Fitting an antibody Fv to a charged and aromatic site on a bacterial protein

This site posed a problem of mixed chemistry. Aromatic side chains lay among lysines, arginines and glutamates, on helices joined by loops with exposed backbone. A binder had to cover the nonpolar surface while leaving the nearby charges and peptide groups with either a partner or access to water. The target was a bacterial ATPase/histidine kinase/DNA gyrase B/HSP90 domain protein, possibly just one domain of it, and the binder was an antibody Fv. All structures and binding outcomes here were computed from models of the complex, and none was measured.

Target sequence: MEQLGERIGLSRVQLYRKTKTLCGYSPNELLRATRLKRAASLLASTEKTIAEITYEVGFSSPSYFTKCYKEFFGENPANFLKRKNENTGL

Starting Fv: VH: EVQLVQSGAEVKKPGASVKVSCKASGYNFLRSRLSWVRQAPGQRLEWMGYIIIIIDYIKYNEKFTGRVTITRDTSASTAYMELSSLRSEDTAVYYCARISGDIFTGRGNYLAYWGQGTLVTVSS VL: DIQMTQSPSSLSASVGDRVTITCRASQDISKDLNWYQQKPGKAPKLLLYYASNLQSGVPSRFSGSGSGTDYTLTISSLQPEDFATYFCQQSFIVAWTFGGGTKVEIK

Co-folded model of the target and the binder:
């Protein structure tokens, strides 16, 4: 949130208010959703590990990433990979 | 209060398409995750897919591969499900349902709010 | 896909009876299991989520338990409004899947 506000010249409070008004989300919530969307794309299209994807999309730990991913998408990233490997015979 | 109002019943011929709408009110549509579920007469409920509105992310049940399309119109607070190449087996009640727990306050994934259902009848 | 098997498929019971419905998953679903009630001509209504959490506005006579592959819905004292069909649903792995249902009828 602070980094985004600093890049566009808004205070933290002003950025929070504008984002909430426009789409019903805080900037931190939108950032997390964007990171999770990118993570889902990487899980589907690459052979990167959960740990590699965690750090690439900007999460600080694989355990926090896994929790957020599950809450957002309704399945653990590990369960997705297990199903993907079974479908491909790996 | 949260409401999901679906379009009315439809009668279709085999090979046609149907597009069911689901208009949301009583909450911020952009925070929605919406699921589509159908129920044929005397059969179990069958999950068709979901959409995460804010990022336009759609996940389909592979059983419907190539035949189902889920879309949204954020200006109308409405989601759509279109099923193509209809067969008699597609005769069912089609529901939209809000997946509970938005992306930031969620407590798991469950379907707490349901539309009234849309009967689609496929007959020659 | 995870197969969900409910038993019994139907049962007859009297008002005041204790009713137990079971749901078995084809693999461990780590309590990611929900229960719904459906009356004829109506959309399903959520009763329980994450195996045992009672949805707001649902009477306390409904309870849930289980872990791993085996889950149970219990109605401690059946009421006239509880005659309906009950479905379990797993939310552990997409595609999410439902049980075949248990129809609870008046004796």

Numbering runs sequentially along each chain and follows no antibody scheme. Binder residues are marked VH or VL. At the start, the first VH loop lay against target C23 to E29, the second covered target F72 and F73, and the third reached target Y25, R32 and F72. VL met target K70 and the stretch from G74 to R83. Each design was made from the best so far, the incumbent, and compared with it.

The first swap was VH R31→L. The arginine formed a salt bridge with target E29, hydrogen-bonded to the G24 backbone and rested on Y25, though it also lay near the like charge of K20. One would expect this variant to bind more weakly than the starting Fv, and it was dropped. The model could not place it reliably. Leucine can supply neither the charge nor the side-chain hydrogen bond, which probably outweighed any relief from repulsion.

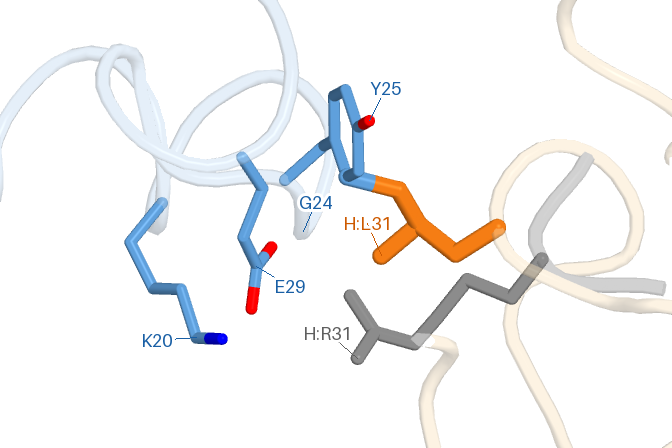
VH R31→L is shown with the old side chain in gray, the new one in orange, and target K20, G24, Y25 and E29 in blue. Here and below, any dashes link polar atoms that lie close in one sampled model; some don't hold up in repeat predictions, and the text doesn't count them.

VH I55→V shortened a side chain that lay against target K37 and F72, at a position whose backbone hydrogen-bonded to K37. By the model's reckoning, this was a stronger binder, and it became the incumbent. Valine preserved the branched, nonpolar shape and the same contacts, so the contacts did not explain the gain.

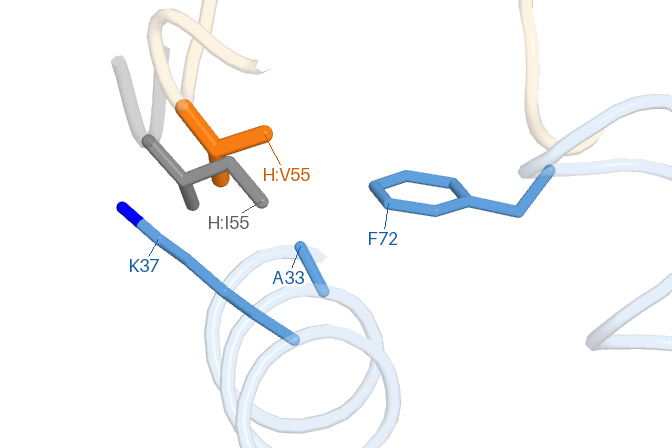
VH I55→V is shown with target A33, K37 and F72.

VL S52→D put a negative charge in the second VL loop, where the serine had no lasting contact with the target. The model expected binding to hold, and the incumbent stayed. The aspartate also found no partner, presumably because it sat too far away to matter.

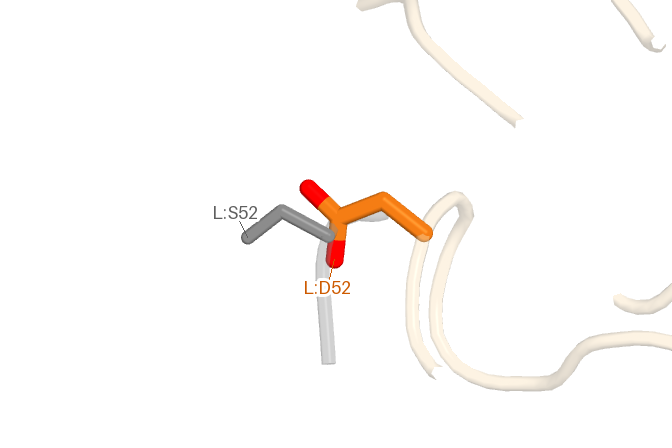
VL S52→D is shown, with no target residue near enough to draw.

The next design combined VH I52→A/VH R107→L/VL V94→T. The isoleucine sat on target F72 and F73, the arginine grazed E71, and the valine lay against E75 and bonded to it through its own backbone. With these swaps in place, the binder was predicted to underperform the incumbent, and none was kept. No dependable pose emerged. Alanine may have left the phenylalanines poorly covered, but the three effects could not be separated.

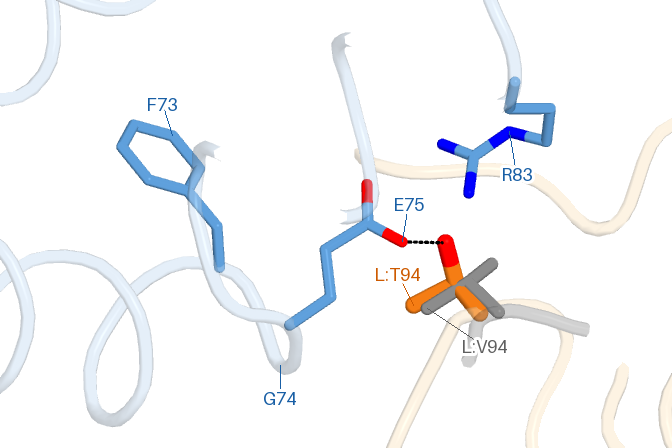
VL V94→T is shown with target F73, G74, E75 and R83.

VH R31→I returned to the arginine that engaged target G24, Y25 and E29. My read of the prediction was a probable large loss in affinity, and the arginine stayed. The variant's position on the target was uncertain. Two aliphatic replacements had now lost ground, suggesting that nonpolar bulk could not stand in for the arginine's reach and polar bonds.

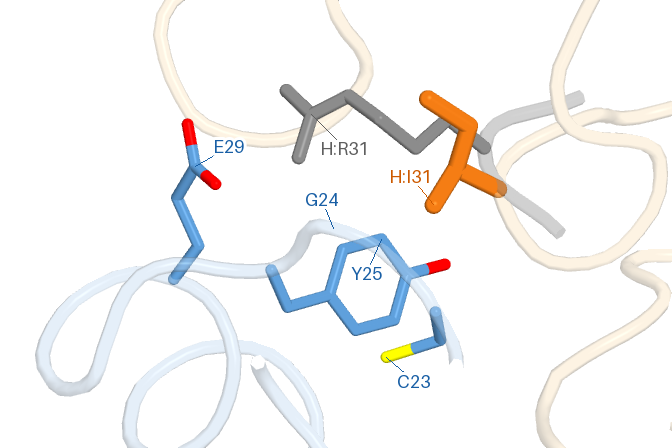
VH R31→I is shown with target C23, G24, Y25 and E29.

VH I52→M/VL F92→N changed the isoleucine over target F72 and F73 and a phenylalanine that rested on target N79. One would expect the pair to bind less tightly than the incumbent, and it was set aside. The model gave no trustworthy arrangement. Flexible methionine may have fitted the rings less well, or the small, polar asparagine may have given up useful packing.

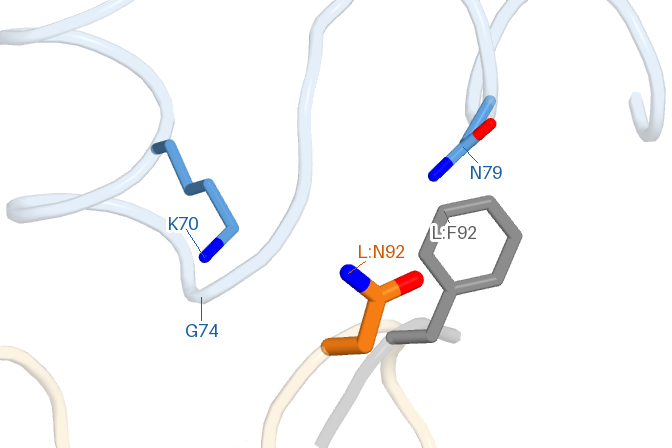
VL F92→N is shown with target K70, G74 and N79.

In VH I103→V/VH G106→E/VL F92→W, the outgoing isoleucine touched target F72, the glycine brushed E71, and the phenylalanine lay on N79. The model reckoned this a stronger binder, and all three swaps were carried forward. Valine still met target F72, the glutamate sat near the like charge of E71, and tryptophan skimmed K70, G74, E75, N76 and N79. The broader ring may have helped, but the contacts offered no clear explanation and no swap could be credited alone.

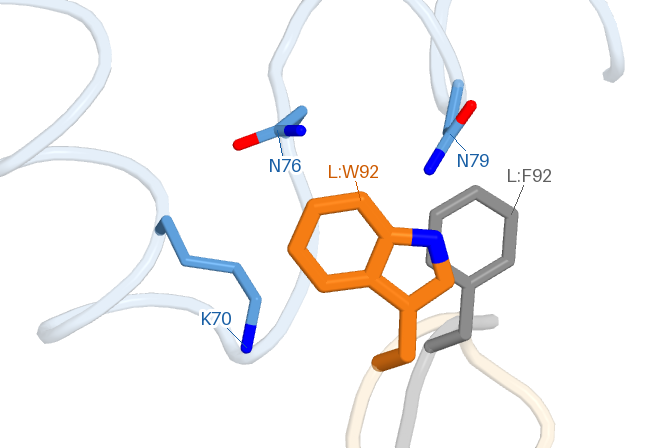
VL F92→W is shown with target K70, N76 and N79.

VH L30→I/VH R31→L/VL D32→E altered both sides of the interface. The leucine's backbone bonded to target Y25, the arginine held G24, Y25 and E29, and the aspartate paired with K70. The model expected binding to fall, so the incumbent stood. VL E32 kept the salt bridge, while VH I30 only grazed target Y25, and VH L31 lay on target G24 and Y25 without the arginine's polar bonds. VH R107 also came near the like charge of target K67. Given the earlier single swaps, losing VH R31 was the likeliest cause.

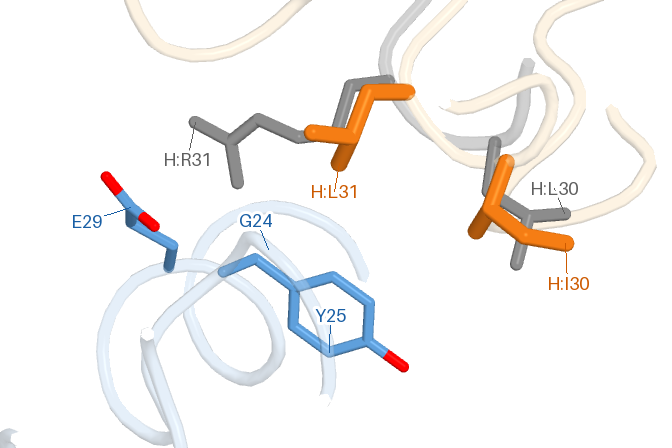
VH L30→I/VH R31→L is shown with target G24, Y25 and E29.

VH R31→L/VH I58→K/VL D32→E changed the same partners of target E29 and K70, along with an isoleucine that made no regular contact. With these in place, the binder was predicted to fall far short of the incumbent, and it was discarded. It had no reliable pose. The missing arginine probably contributed again, and the added lysine may have deepened the loss, though it was never tested alone.

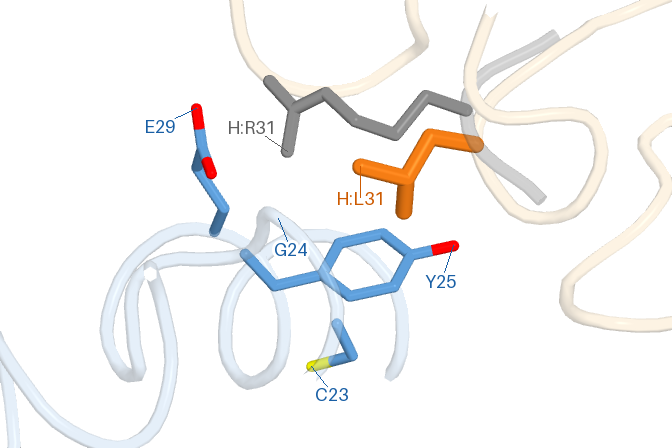
VH R31→L is laid onto the earlier design's pose, with target C23, G24, Y25 and E29.

VH L30→Y replaced the leucine whose backbone hydrogen-bonded to target Y25. I read the prediction as a probable gain in affinity, and this design became the incumbent. The tyrosine lay against target Y25 in place of that bond, and VH N28 settled onto target G24, while VH R31 and VH F104 gave up their packing on Y25. Contact between the aromatic rings plausibly covered this edge better, enough to tolerate VH R107 moving near target K67.

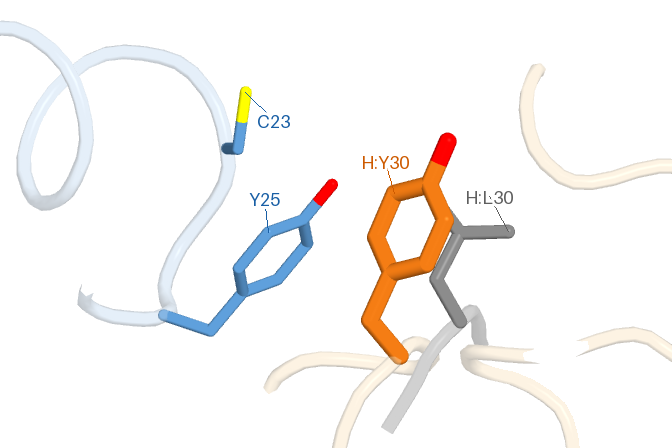
VH L30→Y is shown with target C23 and Y25.

VH Y30→I/VH R31→L/VL V94→A removed the ring on target Y25, the arginine bonded to G24 and E29, and a valine that touched E75 and made backbone hydrogen bonds to E75 and R83. One would expect far weaker binding than the incumbent's, and the design was dropped. The model could not settle on a pose. Each swap took away a contacting side chain, so any of them could have contributed.

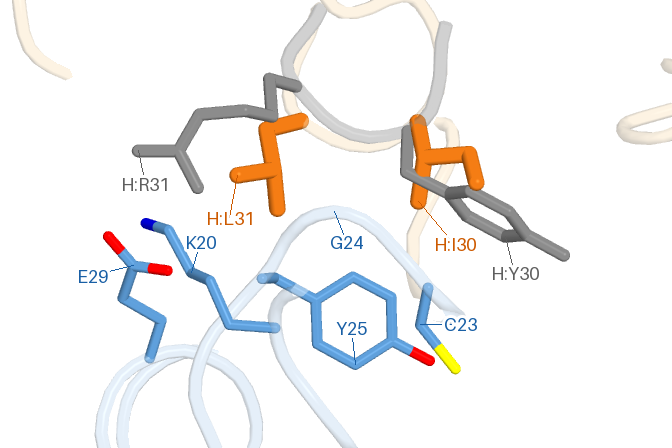
VH Y30→I/VH R31→L is laid onto the earlier design's pose, with target K20, C23, G24, Y25 and E29.

VH K59→N/VL I93→S exchanged a lysine near the like charge of target R83 and an isoleucine resting on N79. By the model's reckoning, this was a weaker binder, and it was not kept. The asparagine made no consistent contact, and the serine hydrogen-bonded to target E75. The first VH loop also shifted, with VH Y30 moving its packing from target Y25 to C23. Less repulsion and a new hydrogen bond apparently did not repay what the old side chains had provided.

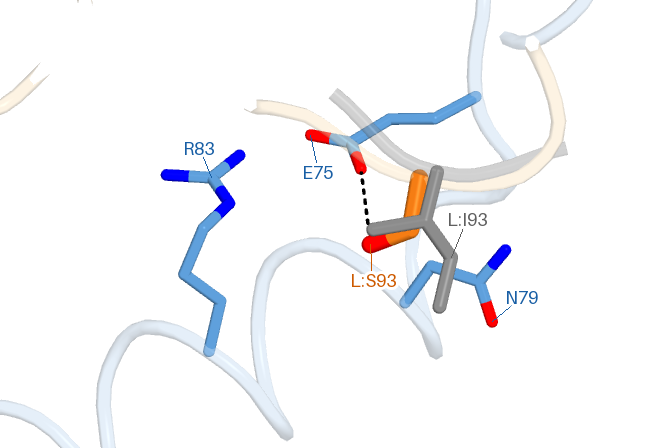
VL I93→S is shown with target E75, N79 and R83.

VL V94→A was then tried alone, trimming the valine that lay on target E75 and bonded through its backbone to E75 and R83. The model expected binding to fall sharply, and the incumbent remained. No convincing pose was found. In this background, the valine may have helped hold its loop where those backbone bonds could form.

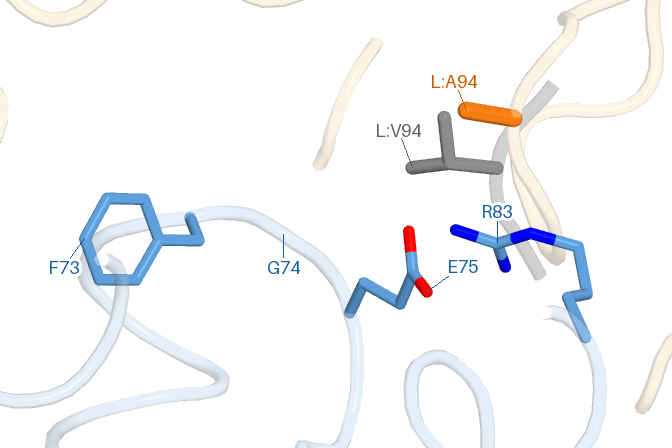
VL V94→A is shown with target F73, G74, E75 and R83.

VH T105→E added a charge to the third VH loop, where the threonine had no persistent target contact. With it in place, the binder was predicted to underperform the incumbent by a wide margin, and the threonine stayed. The glutamate lay close to target E29, and VH Y30 again moved its packing from target Y25 to C23. Repulsion was the likely reason, particularly beside the carboxylate that paired with VH R31.

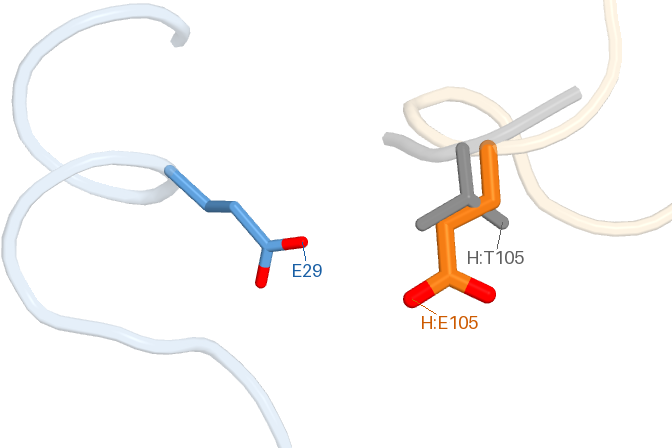
VH T105→E is shown with target E29.

VH I99→D/VL V94→A changed an isoleucine with no stable target contact, together with the valine at target E75 and R83. My read of the model was a probable gain in affinity, and both swaps entered the incumbent. The aspartate had no steady target partner either, while the alanine kept the backbone bonds but lost the packing on target E75. Elsewhere, VH N28 bonded to the target G24 backbone, VH Y30 reached target C23, VH I54 reached target A33, and VH R107 left target K67 and E71. Since the alanine alone had fared so badly against the same incumbent, the aspartate made the difference, perhaps by reshaping the third VH loop. Whether it would also help with the valine retained was not tested.

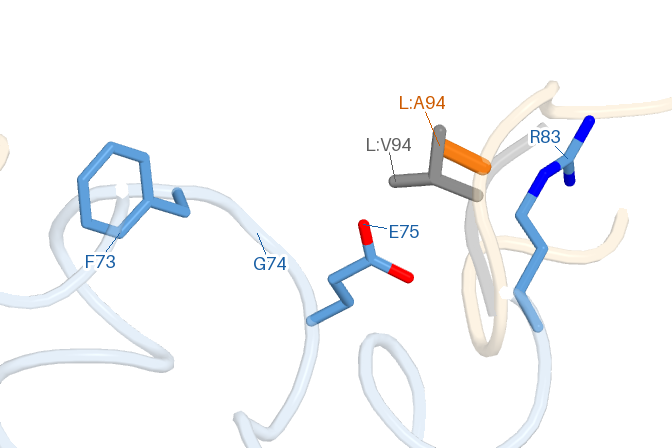
VL V94→A is shown beside target F73, G74, E75 and R83.

VH N109→I replaced an asparagine lying against target G74. One would expect this variant to bind more weakly than the incumbent, and it was passed over. Isoleucine still touched target G74, but VH Y30 lost its packing on target Y25, VH I54 left target A33, and the VH N28 bond moved to the target C23 backbone. The local contact did not explain the loss, which may have come from a shift in how the Fv sat.

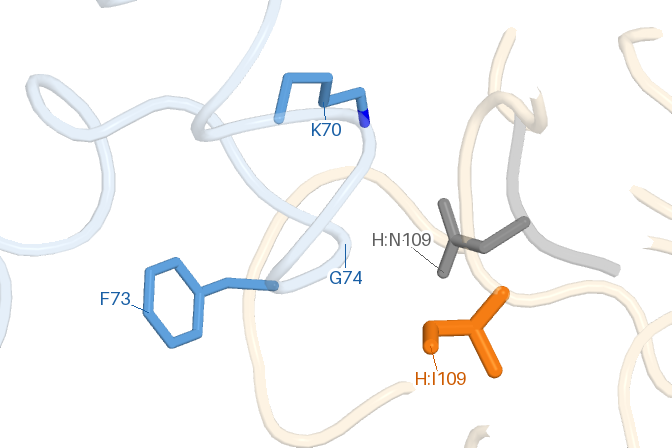
VH N109→I is shown with target K70, F73 and G74.

VH N28→Y put a ring in place of the amide that hydrogen-bonded to the target G24 backbone. The model reckoned it a weaker binder, and the asparagine stayed. Tyrosine lay over target C23 and G24 without that bond. VH Y30 came off target Y25, VH I54 moved from target A33 to C23, and VL Q27 lost a hydrogen bond to target K82. The added bulk seemed to cost a polar contact and displace its neighbors.

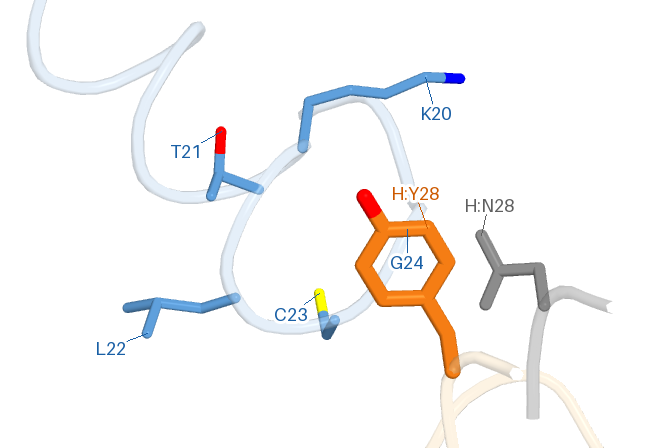
VH N28→Y is shown with target K20, T21, L22, C23 and G24.

The best design overall carried VH L30→Y/I55→V/I99→D/I103→V/G106→E and VL F92→W/V94→A. It was predicted to bind far better than the starting Fv, and its interface was modelled with confidence.

Final Fv: VH: EVQLVQSGAEVKKPGASVKVSCKASGYNFYRSRLSWVRQAPGQRLEWMGYIIIIVDYIKYNEKFTGRVTITRDTSASTAYMELSSLRSEDTAVYYCARDSGDVFTERGNYLAYWGQGTLVTVSS VL: DIQMTQSPSSLSASVGDRVTITCRASQDISKDLNWYQQKPGKAPKLLLYYASNLQSGVPSRFSGSGSGTDYTLTISSLQPEDFATYFCQQSWIAAWTFGGGTKVEIK

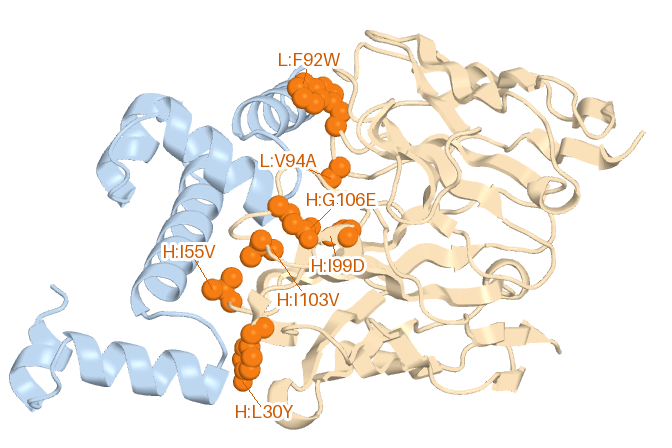
The whole final complex is shown with the target in pale blue, the binder in pale orange, and the side chains that differ from the start as orange spheres.

The predictions favored a nonpolar center over target F72, F73 and A33, built from VH I52, I54, V55 and V103 and the rings of VH Y50, Y57 and F104. Valine sufficed at VH 55 and 103, whereas both designs that replaced VH I52 lost ground, though each carried other swaps. At target C23 to E29, they favored a small hydrogen-bonding residue at VH 28, tyrosine at VH 30 and, most consistently, arginine at VH 31.

Polar partners completed the favored interface. VH R33 bonded to the backbone of target E71 and F72, VL D32 paired with target K70, and VH K59 ended in a salt bridge with target E75. Large nonpolar residues at VL 92 and 93 covered target N79, and the backbone at VL 94 bonded to target E75 and R83. The predictions argued against aliphatic residues at VH 31, an acid at VH 105 beside target E29, tyrosine at VH 28 and isoleucine at VH 109. They accepted alanine at VL 94 only in the company of aspartate at VH 99.